Side-chain swaps in a nanobody against a YfbU family protein

This site on a YfbU family protein from Rhizobiaceae asks a binder to match several kinds of chemistry at once. Its helices carry the acids E59 and D63 as well as the less polar Y70, M151 and H152, while its loops around F121 and S159 offer backbone groups that need hydrogen-bond partners once water is displaced.

Target sequence: MKLSQGEKLILMALAAEKDGKDELDLGFIRSAILSGNTWALTWELSGIPTDDVDPAIAEETADILSMWSYIEHSVRQLPAEQKEKIQKDAYPFKLEFSGFDGNNDAHYGVASFMIKDMGRFEEFRDRPLNSHTQSSLPSYRRMLPIYKEEMHNKGFSSSSSLTADSILKIVMPE

Starting nanobody (VHH): QVQLVETGGGLVQPGGSLRLSCTASGWLPGVRMMTWYRQAPGKQRELVAVIFTKDDVTRYTDSVRGRFTISRDNTKNMVYLQMNSLKPEDTAVYYCNVDGGGSWGQGTQVTVSS

Co-folded model of the target and the binder:
Amino acid sequence: MKLSQGEKLILMALAAEKDGKDELDLGFIRSAILSGNTWALTWELSGIPTDDVDPAIAEETADILSMWSYIEHSVRQLPAEQKEKIQKDAYPFKLEFSGFDGNNDAHYGVASFMIKDMGRFEEFRDRPLNSHTQSSLPSYRRMLPIYKEEMHNKGFSSSSSLTADSILKIVMPE
Amino acid sequence: QVQLVETGGGLVQPGGSLRLSCTASGWLPGVRMMTWYRQAPGKQRELVAVIFTKDDVTRYTDSVRGRFTISRDNTKNMVYLQMNSLKPEDTAVYYCNVDGGGSWGQGTQVTVSS
């Protein structure tokens, strides 16, 4: 859904009335409109974003979070001996979700909203979503097509989790 | 915000069948995984079946493969678990979950007893 800046302003005013909070100066808004000085709304209400997140970023964020949710589940299902071996074999690549770059990746804000506001992927709720190092996004994008192939692999490893070999194939670069 | 309600449990004899239903409240356009779990008394919750929504790939724990079928209805925000050839070992509270959501419903009791 696309909303104009004016439509966003109307919806925020309606939400503020419902909450009983005076977050918008409705007197100023009325005066600007009645005097024909609507340019002032842009200057005074600079907190209303003009850009929306591309829906494709939301789709990719959900794909990445779903992939990591299932990888982490699969790691937890491994016997302790295999779990130790796979962690050694994957080094230095991690077997857990490391977040997004909060400064450079739109996925960070999208993931935060999905987890904290929409109540999805809640296993990540109490974990850092902002990476403390370089962005992991290129690695996630490399992993996604491999993950999709391993999910469709029709071998007798069609148990409720990925095998250790499949996990390594997904997380390790070629 | 997503709330899940499980129904369809009951008491059944060994070899019988039940169909569990899970109704999701709210809008679920971005859901990637829909999952059935079960928890027997004194045991940890275990994954039973999962369906991946982008291509309907299904996966099952070994003890139910061939007997249980997970499916979904996108138009009704519903997930199903058809359970056939039920065994006493299938006795548990069954829960549904979407994308690892942190909220768990009350579940639905399945009891397989002669």

All structures and binding outcomes described here come from a prediction model, not from measurement. Residues are numbered sequentially along each chain, without an antibody numbering scheme.

In the starting design, binder R32 in CDR1 and K54 in CDR2 face the target's acids. Binder F52, D55 and V57, also in CDR2, cover the less polar patch, and CDR3 runs along target F121 and E122.

1. F52->L + D99->N ranks far lower than the starting design. Before the swaps, binder F52 rests against target Y70 and M151, and binder D99 in CDR3 lies against target F121, sharing a backbone hydrogen bond with it. The variant has no reliable pose, so its contacts are unknown. Loss of the aromatic ring, the negative charge or both could be responsible.

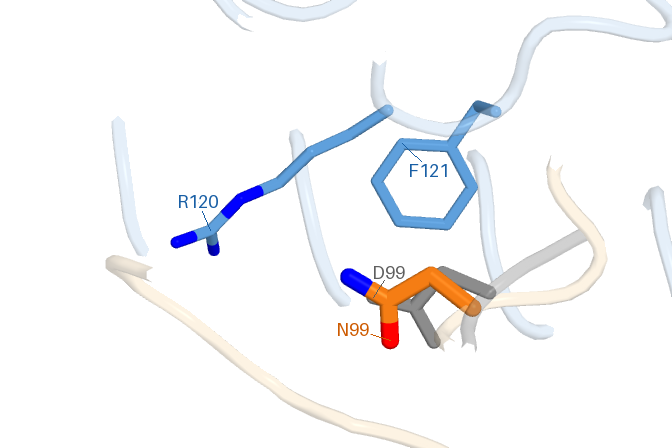
Binder D99->N near target R120 and F121, overlaid on the earlier design's pose, with the old side chain gray, the new one orange and target residues blue. In every panel, a dashed line is a polar contact in that particular model; the text counts only contacts that most of the models share.

2. D99->L is predicted to impair binding severely relative to the start. Leucine could in principle keep the backbone bond and packing that binder D99 has with target F121, yet the variant cannot be placed with confidence. Those contacts do not explain the loss, although it suggests that this CDR3 position prefers a carboxylate to a hydrocarbon.

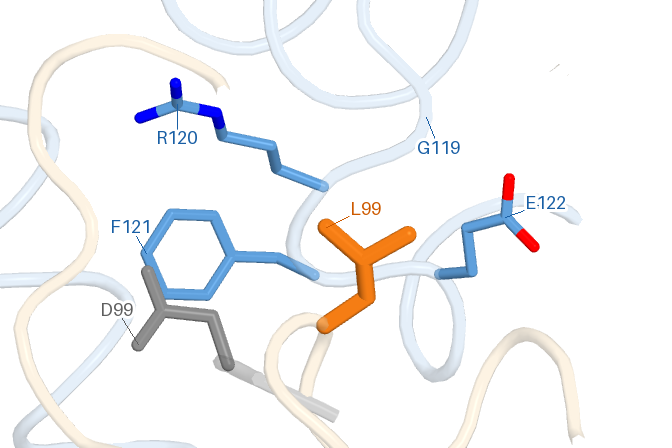
Binder D99->L, overlaid on the earlier pose, with target G119, R120, F121 and E122.

3. V57->W + G102->K ranks higher than the start and becomes the best design so far. In CDR2, binder V57 reaches only target H152, whereas the broad indole of W57 spans K148, M151, H152 and F156. In CDR3, binder G102 donates or accepts a backbone hydrogen bond with target E122; K102 instead lies against E122 and bonds backbone to backbone with target G119, while approaching the like charge of target R125. Binder T58, R59 and Y60 gain bonds to the target backbone between G155 and S158, though binder D55 loses target H152 and R59 loses its bond to target S159. The wider packing is a plausible source of the gain, but the swaps are not tested separately.

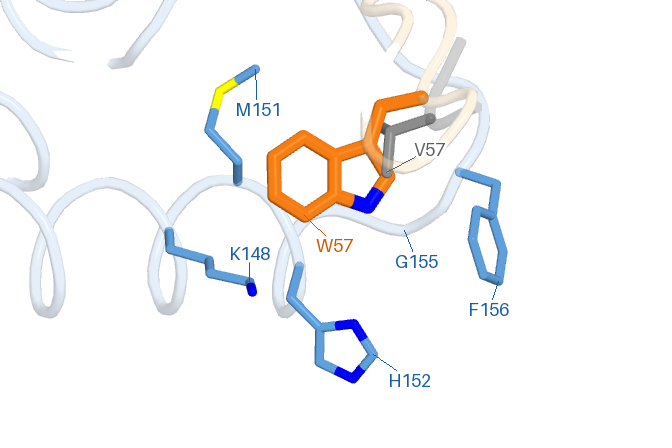
Binder V57->W with target K148, M151, H152, G155 and F156.

4. R32->Q is far inferior by the score to design 3. Binder R32 forms salt bridges with target E59 and D63, hydrogen-bonds to the E59 backbone and lies across A62 and S66. With glutamine, no dependable pose emerges. A shorter, neutral amide cannot form those salt bridges, which probably contributes to the loss.

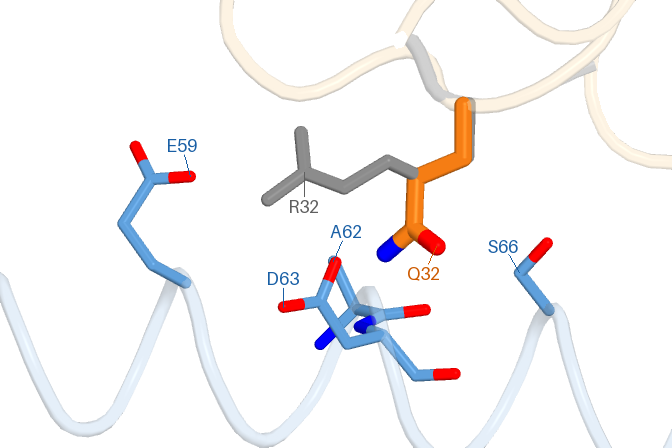
Binder R32->Q, overlaid on the earlier pose, with target E59, A62, D63 and S66.

5. L28->I + V50->A is expected to hurt binding greatly compared with design 3. Binder L28 in CDR1 only grazes target R120, and binder V50 in CDR2 has marginal contact with target Y70. The variant's placement is uncertain, and such slight contacts do not account for the drop. One or both residues may support the shape of the binder's own loops.

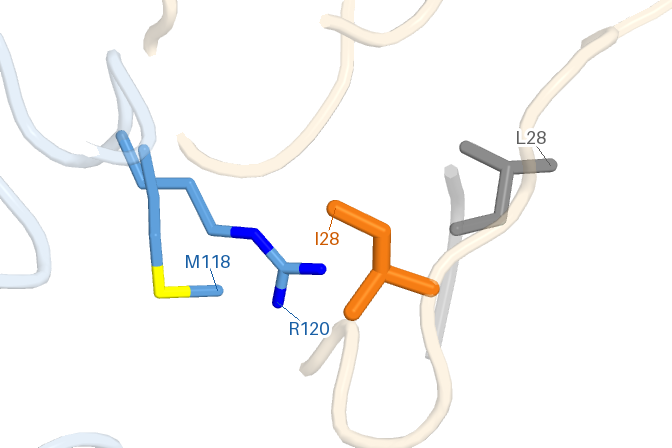
Binder L28->I with target M118 and R120.

6. R32->Y ranks far lower than design 3. Tyrosine offers bulk and a hydroxyl group in CDR1, but no positive charge to pair with target E59 and D63, and no trustworthy pose results. A rigid ring may also fit poorly where the flexible arginine crosses target A62 and S66.

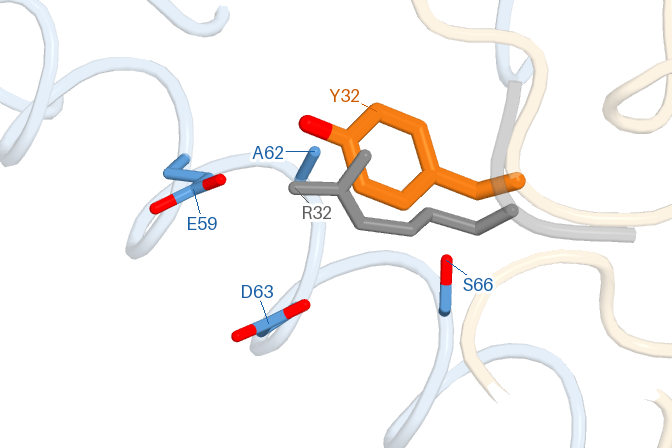
Binder R32->Y with target E59, A62, D63 and S66.

7. V31->D + V50->M is predicted to impair binding sharply, leaving design 3 as the best design so far. Binder V31 in CDR1 brushes target R120, as binder V50 does target Y70. An acid near an arginine might seem attractive, but the variant has no reliable pose in which to judge that pairing. The light original contacts leave the cause open; a partly buried charge or crowding by methionine are possibilities.

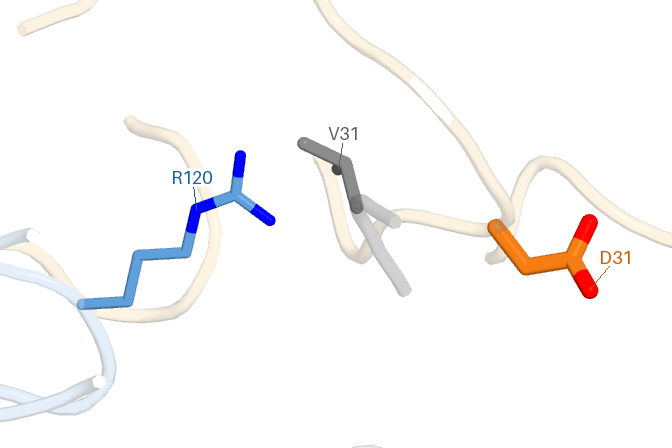
Binder V31->D, overlaid on the earlier pose, with target R120.

8. R59->Q + G100->V is greatly inferior by the score to design 3. There, binder R59 in CDR2 lies against target Y70 and S158 through S160, and hydrogen-bonds to S158 and the backbone of M151, G155 and F156. Binder G100 in CDR3 pairs its backbone with that of target E122. The variant cannot be positioned confidently. Glutamine may be too short for the arginine's network, or branched valine may disturb the backbone pairing.

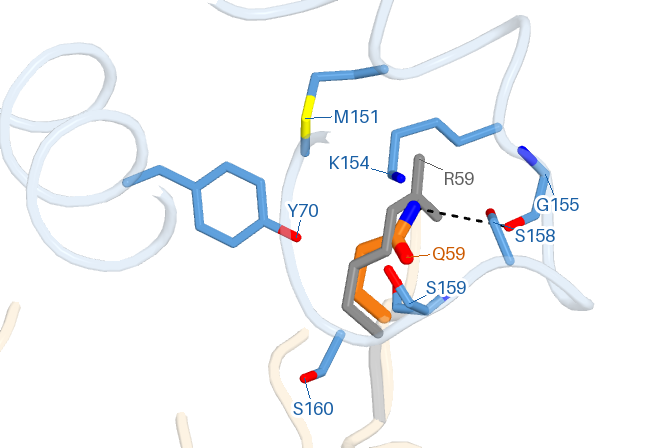
Binder R59->Q with target Y70, M151, K154, G155 and S158 through S160.

9. G100->N is predicted to improve binding greatly over design 3 and gives the new best design so far. Binder N100 keeps glycine's backbone bond with target E122, adds hydrogen bonds to target S69 and E123, and rests against E123. The amide appears to satisfy polar groups that glycine cannot reach. Elsewhere, binder R59 settles against target M151 and binder Y60 and R65 engage target S159, while bonds from binder P29, T58 and R59 to target R120, F156 and G155, respectively, are lost.

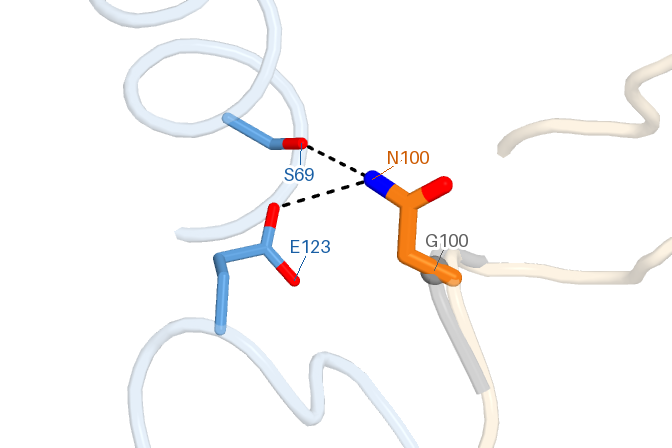
Binder G100->N with target S69 and E123.

10. F52->L ranks far lower than design 9. Binder F52 sits against target Y70 and M151, and with leucine the complex has no dependable arrangement. Made alone this time, the swap suggests that hydrophobicity is not enough: a flat, larger ring probably fits the tyrosine and methionine surface better than a branched chain does.

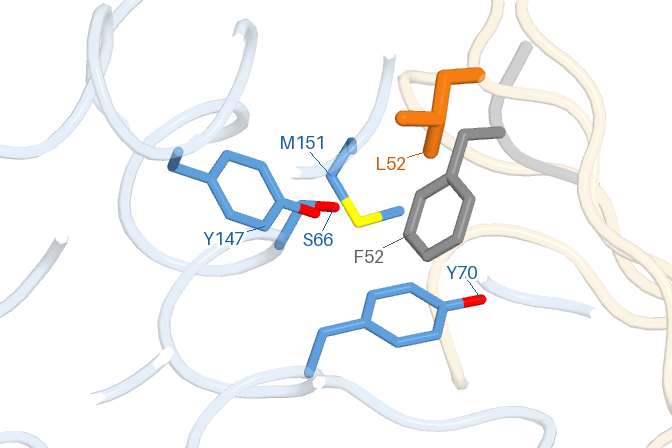
Binder F52->L with target S66, Y70, Y147 and M151.

11. R32->K is expected to hurt binding heavily relative to design 9. Binder K32 retains the salt bridges with target E59 and D63 and lies against A62, D63 and S66. However, the hydrogen bond to the E59 backbone disappears, and binder K54 loses its own salt bridge with target D63. Charge alone therefore seems insufficient, and the reach and multiple donors of arginine's guanidinium group probably matter too.

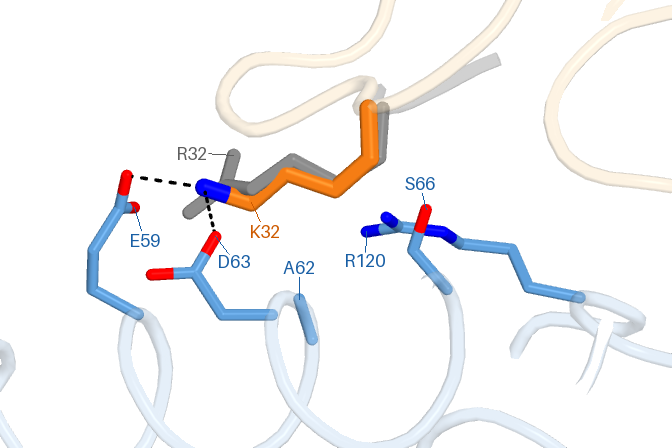
Binder R32->K with target E59, A62, D63, S66 and R120.

12. R32->Q + W57->I is far inferior by the score to design 9. The binder gives up both the charge facing target E59 and D63 and the indole covering target K148, M151 and H152, and no credible pose remains. Since R32->Q is already damaging alone in design 4, this result says little about isoleucine at binder position 57.

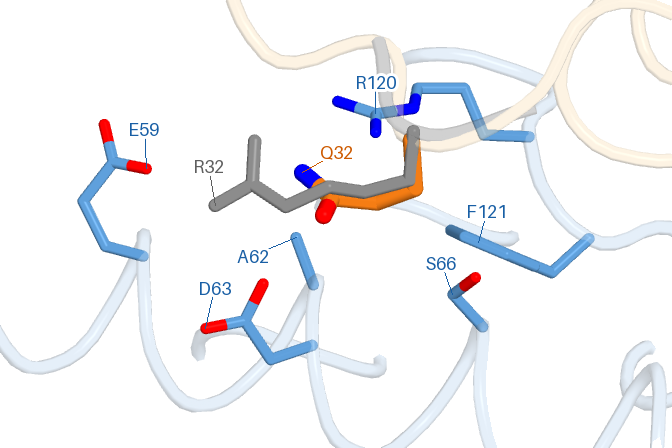
Binder R32->Q, overlaid on the earlier pose, with target E59, A62, D63, S66, R120 and F121.

13. R32->V + D99->W is predicted to impair binding severely against design 9. In that design, binder D99 keeps its contacts with target F121 and also lies against target R120, forming a salt bridge with it. The swaps thus replace charge pairs in both CDR1 and CDR3 with hydrophobic side chains, and the variant's pose is unresolved. Either loss could suffice, given the earlier single swaps at these positions.

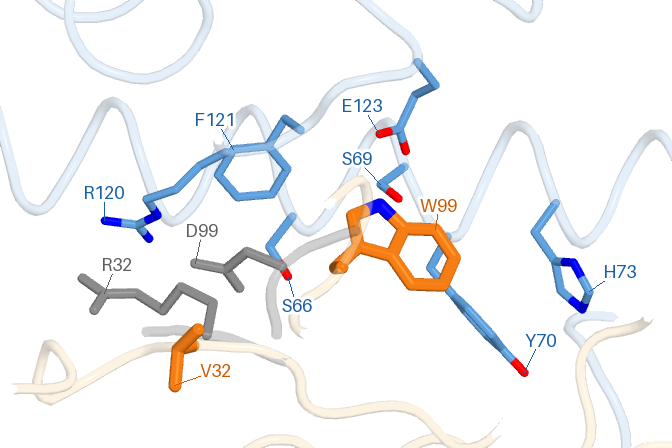
Binder R32->V + D99->W, overlaid on the earlier pose, with target S66, S69, Y70, H73, R120, F121 and E123.

14. R59->N + N100->S ranks much lower than design 9. There, binder R59 lies against target Y70, M151, K154 and S159 and bonds to the backbone of M151 and K154. The shorter N59 instead bonds to target Y70 and the S159 backbone and touches S160, while binder Y60 loses its backbone bond with S159. Binder S100 keeps the bonds to target S69 and E122 but no longer reaches E123. Reduced reach at either position may explain the drop.

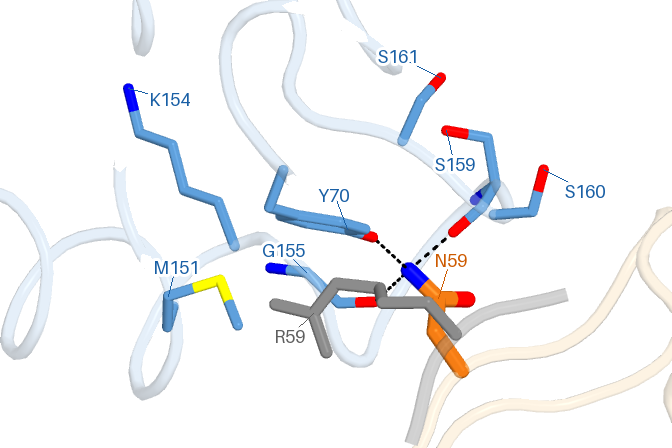
Binder R59->N with target Y70, M151, K154, G155 and S159 through S161.

15. L28->H + K54->T is expected to hurt binding greatly, so design 9 remains the best design so far. Binder position 28 stays peripheral, with leucine skimming target M118 and histidine skimming M118 and R120. In CDR2, binder K54 forms a salt bridge with target D63, whereas T54 has no lasting target contact. Binder Y60 also loses its bond to target S159, though R59 gains one to the target G155 backbone. The missing salt bridge is a plausible cause, but an effect of histidine cannot be excluded.

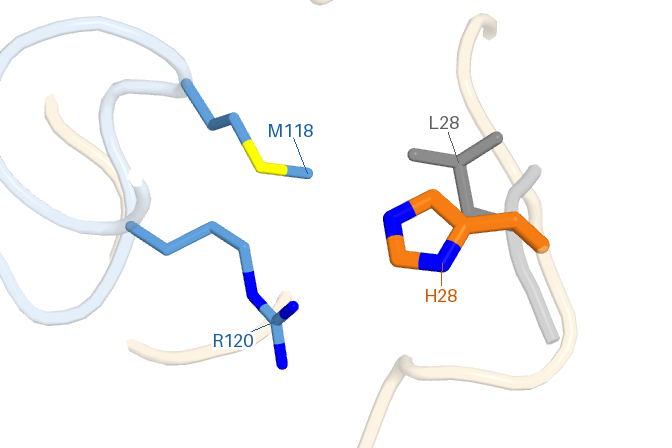
Binder L28->H with target M118 and R120.

16. P29->G + K102->G is superior by the score to design 9, and both swaps are kept. Binder P29 in CDR1 has no persistent target contact, whereas G29 hydrogen-bonds through its backbone to target R120, as binder W27 now does too. Returning binder position 102 to glycine preserves the backbone bond with target G119, gives up packing against E122 and removes the positive charge near R125. A more flexible CDR1, relief of repulsion or both may underlie the gain.

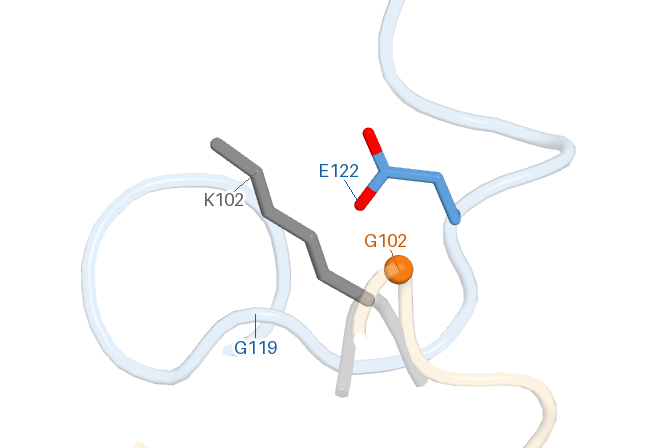
Binder K102->G with target G119 and E122.

Design 16 is the best overall. It differs from the start by P29->G + V57->W + G100->N, ranks far higher and has a confidently predicted interface.

Final sequence: QVQLVETGGGLVQPGGSLRLSCTASGWLGGVRMMTWYRQAPGKQRELVAVIFTKDDWTRYTDSVRGRFTISRDNTKNMVYLQMNSLKPEDTAVYYCNVDNGGSWGQGTQVTVSS

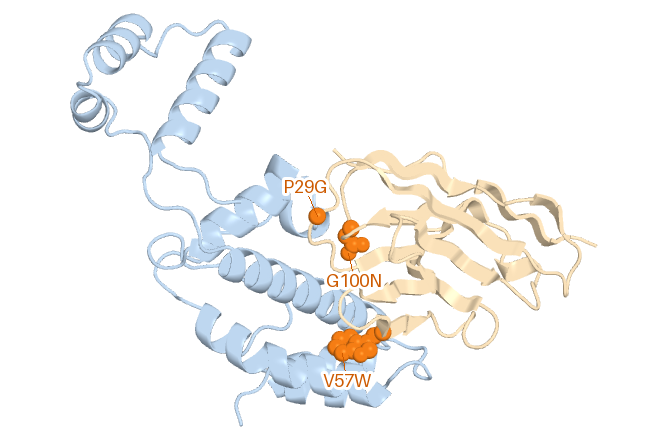
The whole final complex, with the target pale blue, the binder pale orange and the side chains that differ from the start as orange spheres.

The predictions favor a binder with arginine at 32 against target E59 and D63, phenylalanine at 52 against target Y70 and M151, aspartate at 99 beside target R120 and F121, and asparagine at 100 reaching target S69 and E123. Single swaps support each of these choices. Paired swaps point less firmly to a broad aromatic at binder position 57 over target K148, M151 and H152, long basic side chains at 54 and 59, and glycine at 29 and 102, where the binder's backbone makes the contact.

The predictions disfavor replacing binder R32, even with lysine, trading the F52 ring for leucine, or making position 99 hydrophobic. They also suggest caution at binder L28, V31 and V50: these contribute little direct contact, yet every paired swap that includes one ranks far lower.